Scientist: Which surface of Moraxella 6,7-dimethyl-8-ribityllumazine synthase does this 81-residue minibinder cover?

The target is: MRIGIAVGRFNGFLVESLVEGALDALLRHGVLGENITVVRVPGAFELPLTTKRMAATGNYDAIVVLGAIIRGATPHFDIVASESAKGLSHVALHHDIPVINGILTTENIEQTIERAGTKAGNKGYEAAMTAIEMVSVLKAL

The starting binder is: SPYDNYVDYFDYDYEYDAKELKKLAKLFVKVIAKHDDNKKLIKEMKKAVKKFFKKNKGIVPYPEAVKLRKQLMALIRKYNQ

Backbone model:
């Protein structure tokens, strides 16, 4: 299967753990590295457009979307969180492929750290696992 | 390595202020210490942070900040296996 990963690099020190988790999940489950494409964009607000362009190529069976939107650290937090989620859902329905929202939306940096590859799990790993399952489910329909 | 075969569009010049990145790295260690009693892990993480910022002052390129995070995550995995 061919997997796109779109990642907002705002808060990149924290977000790169999500990319590592997603790559780990994909590679451990037999996705060939040559079939994985990682694209980085400035922030979560740019993810819907990038994801739309990736979906429109027809080159991907699913797209895993990663980033962090942190209250107090991400300017315009409520707008960025709402518009990112709406945009990704719209891309998935329009292009009829899984678009997995693996963006962390948190109240502070500590919550983000906890969910980015520490004892509270890795959202990127979980998102990639969801993408793998959704590809299989849709193929069986 | 099969982990190195993916296509990566990693092309930007984003940089960290070293003082701000150091605060973030210390907070990262503090959060891990809150959830993990492994004193040896925490000591090694603190040592890695201290060593990194002896070498990286002023401006830290984004790829160097990612290397630090990878080092910290590798330490966590080492003690959780």
């Amino acid at each position: 299967m061919r997997i796109g990963i779109a990642v907002g690099r705002f808060n990149g020190f924290l977000v790169e753990s999500l990319v590592e988790g997603a790559l780990d999940a994909l590679l451990r489950h037999g996705v060939l590295g040559e079939n994985i494409t990682v694209v980085r964009v400035p922030g979560a607000f740019e993810l819907p457009l990038t994801t739309k362009r990736m979906a429109a190529t027809g080159n991907y069976d699913a797209i895993v979307v990663l980033g962090a939107i942190i209250r107090g650290a991400t300017p315009h937090f409520d707008i960025v969180a709402s518009e990112s989620a709406k945009g990704l859902s719209h891309v998935a329905l329009h292009h009829d492929i899984p678009v997995i929202n693996g963006i962390l939306t948190t109240e502070n940096i500590e919550q983000t750290i906890e969910r980015a590859g520490t004892k509270a799990g890795n959202k990127g790993y979980e998102a990639a696992m969801t993408a793998i399952e959704m590809v299989s489910v849709l193929k069986a329909l | 390595s099969p982990y190195d075969n993916y296509v990566d569009y990693f092309d930007y010049d984003y940089e960290y202020d070293a003082k701000e990145l150091k605060k973030l790295a210390k907070l990262f260690v503090k959060v891990i210490a809150k959830h993990d009693d492994n004193k040896k892990l925490i000591k090694e993480m603190k040592k890695a942070v201290k060593k990194f910022f002896k070498k990286n002052k002023g401006i830290v390129p984004y790829p160097e900040a990612v290397k630090l995070r990878k080092q910290l995550m590798a330490l966590i995995r080492k003690y959780n296996q």

Colleague: A binder strand pairs with the target strand around Val38, while binder helices cover the target's Phe13, Glu20 and Ile113. All structures and binding outcomes here are computed, not measured.

Scientist: With that binder as the parent sequence, is isoleucine in place of Tyr12 favourable or unfavourable?

Colleague: Neither; it looks neutral in the prediction. Isoleucine reaches target Arg9 from a loop where tyrosine has no steady partner, but some contacts elsewhere lapse. Tyrosine stays.

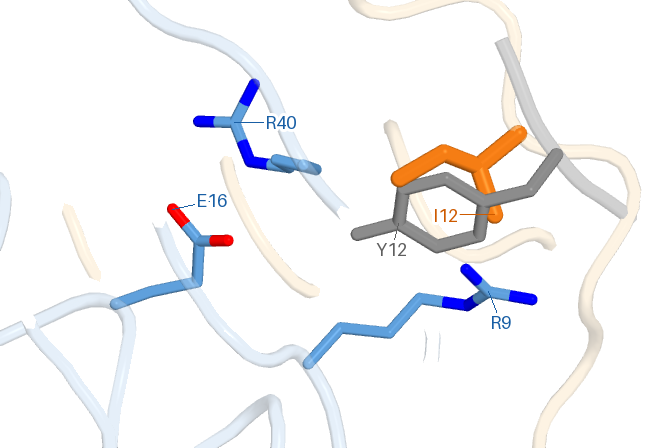
Isoleucine (orange) in place of Tyr12 (gray), with target Arg9, Glu16 and Arg40 (blue). These views use one predicted model apiece and draw its polar contacts as dashes; the description keeps to bonds found in a majority of the models.

Scientist: Is the variant with arginine in place of Asn5 predicted to bind better?

Colleague: No, predicted comparable, so it is set aside. The loop asparagine touches target Gly33 and shares a backbone hydrogen bond with Glu34. Arginine only grazes both, suggesting these contacts are dispensable.

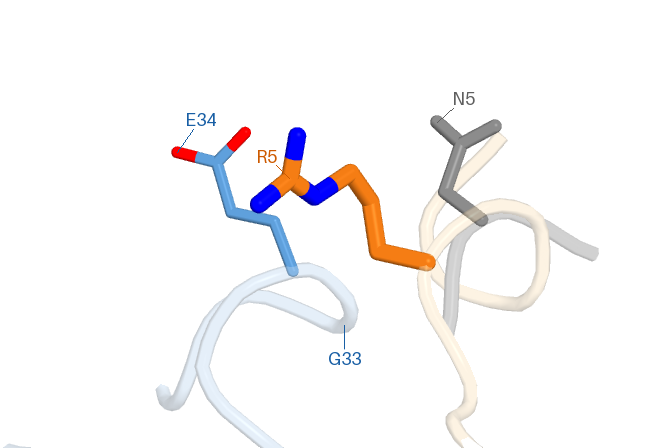
Arginine in place of Asn5, old binder overlaid on the new pose, with target Gly33 and Glu34.

Scientist: Gain, loss or no change from phenylalanine in place of Arg69?

Colleague: A predicted gain, and this becomes the parent sequence. Arginine, in the binder's third helix, hydrogen-bonds to target Ser17 and the Phe13 backbone and forms a salt bridge with Glu20. Phenylalanine gives those up and rests against target Phe13, Leu14 and Ser17. This partly greasy patch probably suits a nonpolar side chain, which is easier to strip of water.

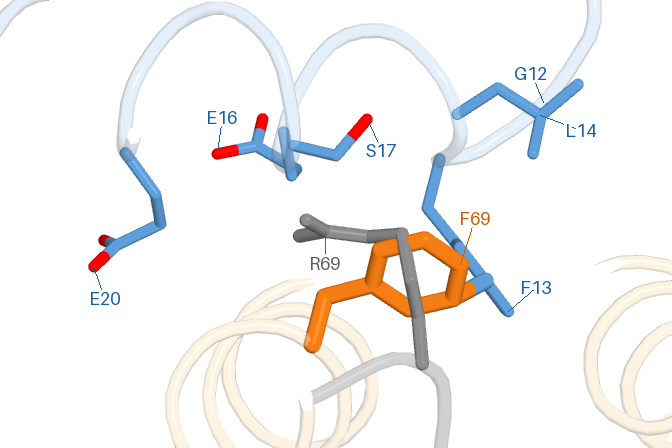
Phenylalanine in place of Arg69, with target Phe13, Leu14, Ser17 and Glu20.

Scientist: True or false: lysine in place of Val7, with methionine in place of Phe69, would boost affinity.

Colleague: True, predicted affinity rises greatly, and both enter the parent sequence. Lysine keeps valine's backbone bonds to target Ile36 and Val38 and its contact with Thr37. Methionine keeps target Phe13 and Ser17, trading Leu14 for Glu16, while binder Tyr62 gains a hydrogen bond to the target's Gly12 backbone. Flexible methionine may fit better than a rigid ring, but neither change can be credited alone.

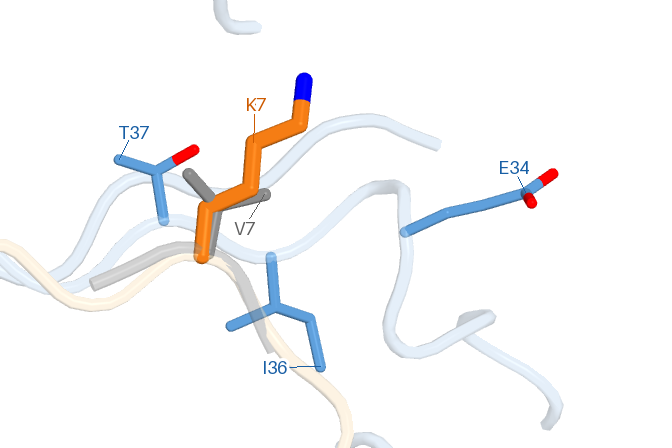
Lysine in place of Val7, with target Glu34, Ile36 and Thr37.

Scientist: Are isoleucine in place of Tyr6 and leucine in place of Tyr62 favourable or unfavourable together?

Colleague: Unfavourable, as modelled, so both tyrosines stay. In the loop, isoleucine keeps target Leu23 and Ile36 but swaps Val38 for Gly33. In the third helix, Tyr62 lies against target Arg9 and hydrogen-bonds to Gly12 and Glu16; leucine, shorter and without a hydroxyl, merely brushes Arg9. That could explain the loss, though either change may contribute.

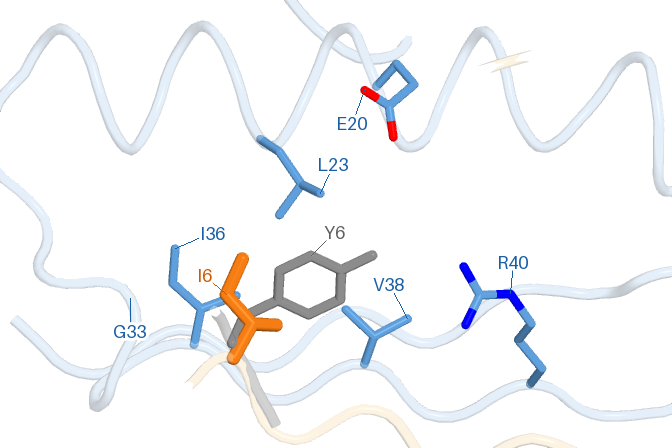
Isoleucine in place of Tyr6, with target Leu23, Gly33, Ile36 and Val38.

Scientist: Does tyrosine in place of Phe10 give a better predicted binder?

Colleague: No, a comparable one, and phenylalanine stays. Its ring leans on target Arg40 from a loop, whereas tyrosine hardly makes contact, apparently at little cost.

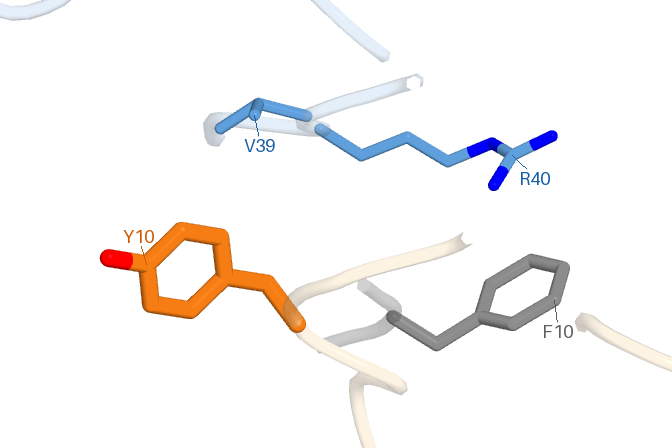
Tyrosine in place of Phe10, with target Val39 and Arg40.

Scientist: Gain, loss or no change from leucine in place of Phe10?

Colleague: No change is predicted, and the parent sequence stands. Leucine also rests on target Arg40, so an aromatic ring seems unnecessary here.

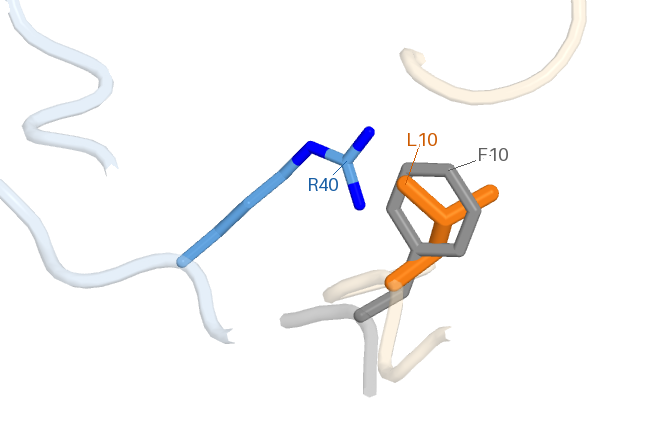
Leucine in place of Phe10, with target Arg40.

Scientist: True or false: phenylalanine in place of Tyr9, with histidine in place of Asn80, would raise affinity.

Colleague: False; computed affinity stays level, and neither is kept. Phenylalanine preserves the strand's contacts with target Thr37 and Val39 and its backbone bond to Val38, so the hydroxyl appears optional. Position 80, in the third helix, only skims the target loop around Lys119 with either residue.

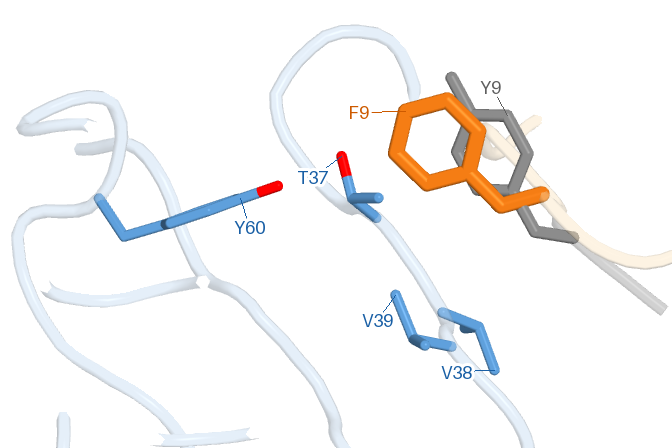
Phenylalanine in place of Tyr9, with target Thr37, Val38 and Val39.

Scientist: Is valine in place of Glu64 favourable or unfavourable?

Colleague: Neither; it is predicted neutral and is left out. Neither side chain steadily contacts the target from this third-helix position.

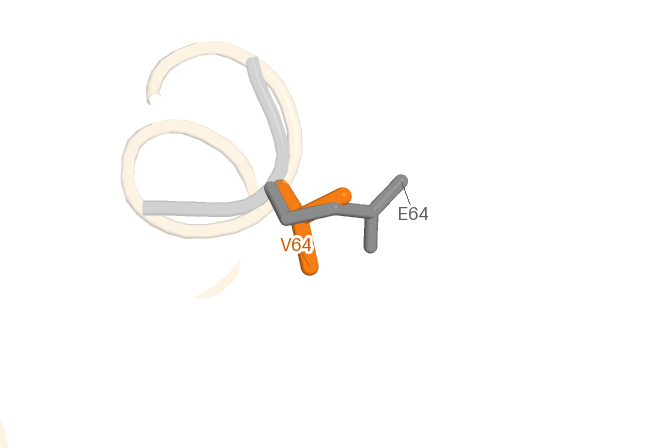
Valine in place of Glu64, with no target residue near enough to draw.

Scientist: Is the variant with tyrosine in place of Phe10 and phenylalanine in place of Tyr16 the better binder?

Colleague: No, predicted comparable, so the parent sequence holds. This time Tyr10 keeps the contact with target Arg40. In the binder's second strand, Phe16 loses tyrosine's hydrogen bond to the target's Phe13 backbone but lies against Gly12 and Phe13.

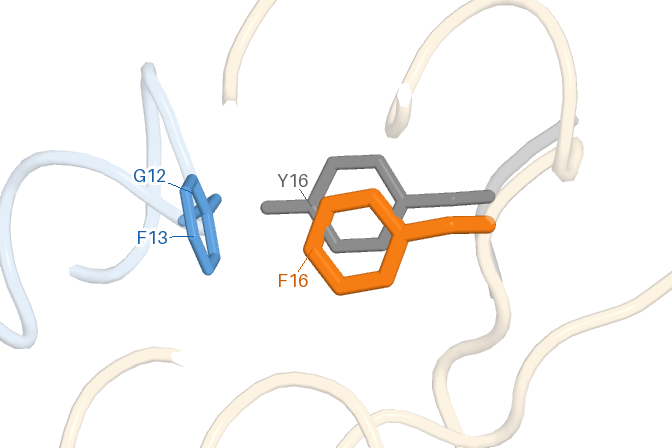
Phenylalanine in place of Tyr16, with target Gly12 and Phe13.

Scientist: Gain, loss or no change from arginine in place of Ala65 plus lysine in place of Arg77?

Colleague: A predicted loss, so both third-helix changes are dropped. Position 65 scarcely meets target Phe13 either way. Lysine stays against target Asp24 but loses Arg77's salt bridge to Glu20, and binder Tyr3 loses its hold on target Leu23 and Asp24. Lysine's shorter reach may matter, though the two changes are not separated.

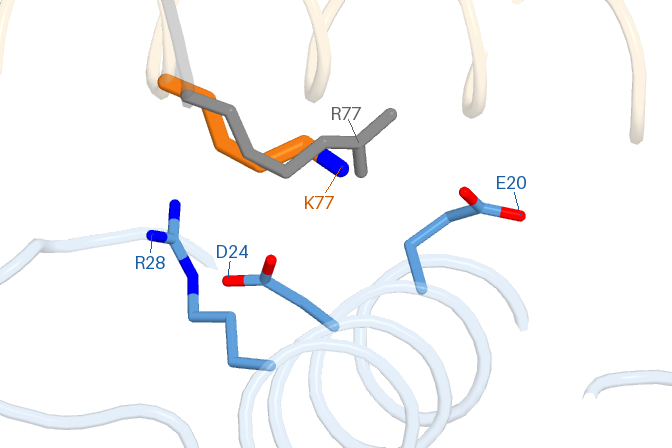
Lysine in place of Arg77, with target Glu20, Asp24 and Arg28.

Scientist: True or false: threonine in place of Tyr16 would boost affinity.

Colleague: False; modelled affinity stays level, and tyrosine remains. Small threonine loses both the packing and the hydrogen bond with target Phe13. Other binder residues surround Phe13, which may be why this is tolerated.

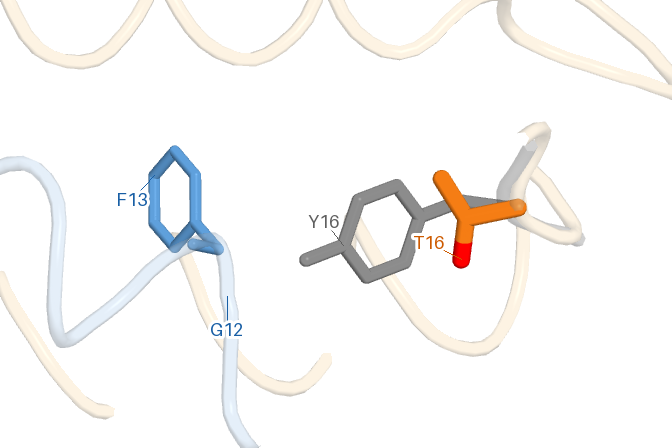
Threonine in place of Tyr16, with target Gly12 and Phe13.

Scientist: Is leucine in place of Lys70 favourable or unfavourable?

Colleague: Unfavourable in the prediction, so lysine stays. From the third helix, leucine still touches target Glu20 but cannot form lysine's salt bridge. New contacts from binder Tyr3 and Asn5 do not make up the difference, suggesting that positive charge matters here.

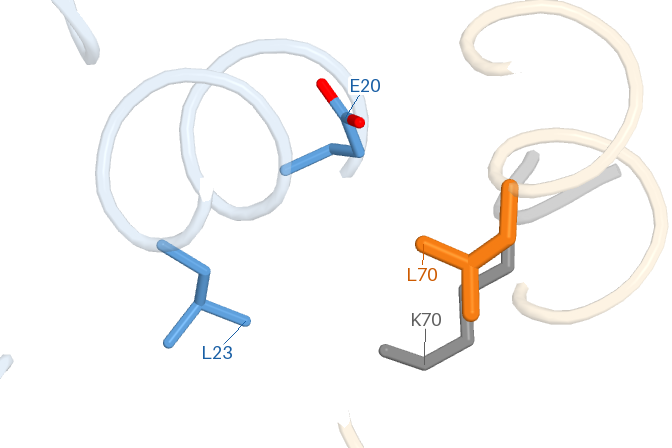
Leucine in place of Lys70, with target Glu20 and Leu23.

Scientist: Is the variant with threonine in place of Asp8 predicted to bind better?

Colleague: No, predicted comparable, and it is not adopted. The first strand's salt bridge to target Arg40 becomes a hydrogen bond, so a neutral polar partner seems sufficient.

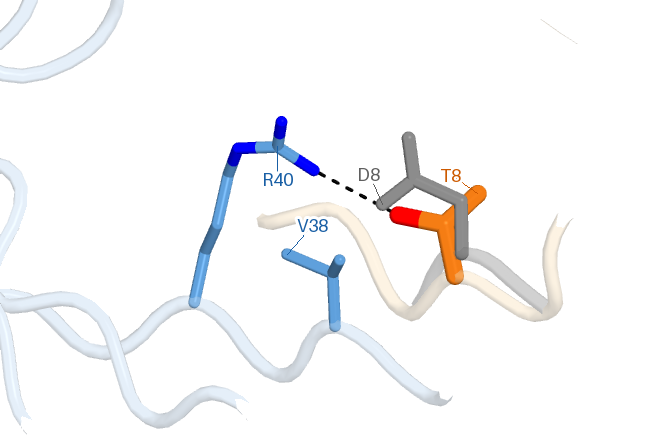
Threonine in place of Asp8, with target Val38 and Arg40.

Scientist: Gain, loss or no change from leucine in place of Ile32 plus tyrosine in place of His35?

Colleague: No change in predicted binding, so neither is kept. Both first-helix positions lose target Thr118. Leucine retains target Gly117, while tyrosine retains Glu114 and adds a hydrogen bond to it, perhaps balancing the losses.

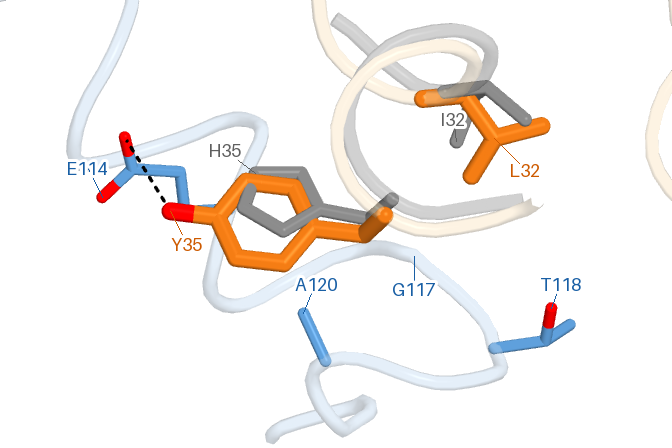
Tyrosine in place of His35 and leucine in place of Ile32, with target Glu114, Gly117 and Thr118.

Scientist: True or false: aspartate in place of Phe28, with glutamate in place of Lys70, would boost affinity.

Colleague: False; predicted affinity falls sharply, and both are discarded. Phe28, in the first helix, lies against target Ser17 and Ile113; aspartate keeps only Ile113, putting charge against a nonpolar side chain. Binder Ile32 also loses target Gly117 and Thr118. Glutamate replaces the salt bridge to target Glu20 with a nearby like charge. Both changes plausibly hurt, in unknown shares.

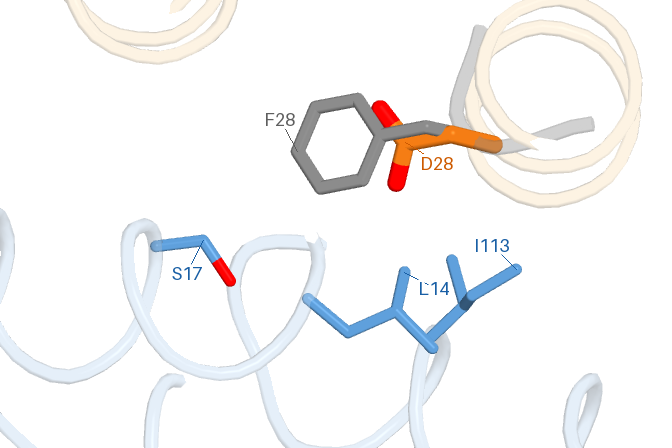
Aspartate in place of Phe28, with target Leu14, Ser17 and Ile113.

Scientist: Which design comes out best overall?

Colleague: The variant with lysine in place of Val7 and methionine in place of the original Arg69. It is predicted to bind far better than the start, with a confidently modelled interface.

Its sequence is: SPYDNYKDYFDYDYEYDAKELKKLAKLFVKVIAKHDDNKKLIKEMKKAVKKFFKKNKGIVPYPEAVKLMKQLMALIRKYNQ

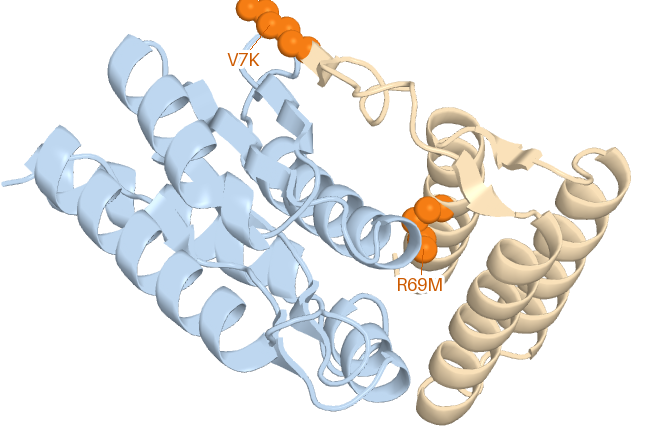
The final complex, with the target pale blue, the binder pale orange, and binder Lys7 and Met69 as orange spheres.

Scientist: What does this target want from a binder?

Colleague: The predictions favour nonpolar cover over target Phe13 and Ile113, supplied by binder residues including Leu24, Phe28 and Met69. Position 69 does better with phenylalanine than arginine, and best with methionine alongside Lys7. Binder positions 7 and 9 pair with the target strand through their backbones. Target Glu20 appears to want positive partners: binder Lys70 and probably Arg77.

The predictions also favour keeping binder Tyr6 and the hydrogen-bonding Tyr62, and avoiding an acid at 28, though that evidence comes from paired changes. They argue against removing or reversing the charge at 70. Binder positions 5, 8, 10, 12, 16 and 64 tolerate the changes tried, without predicted gain.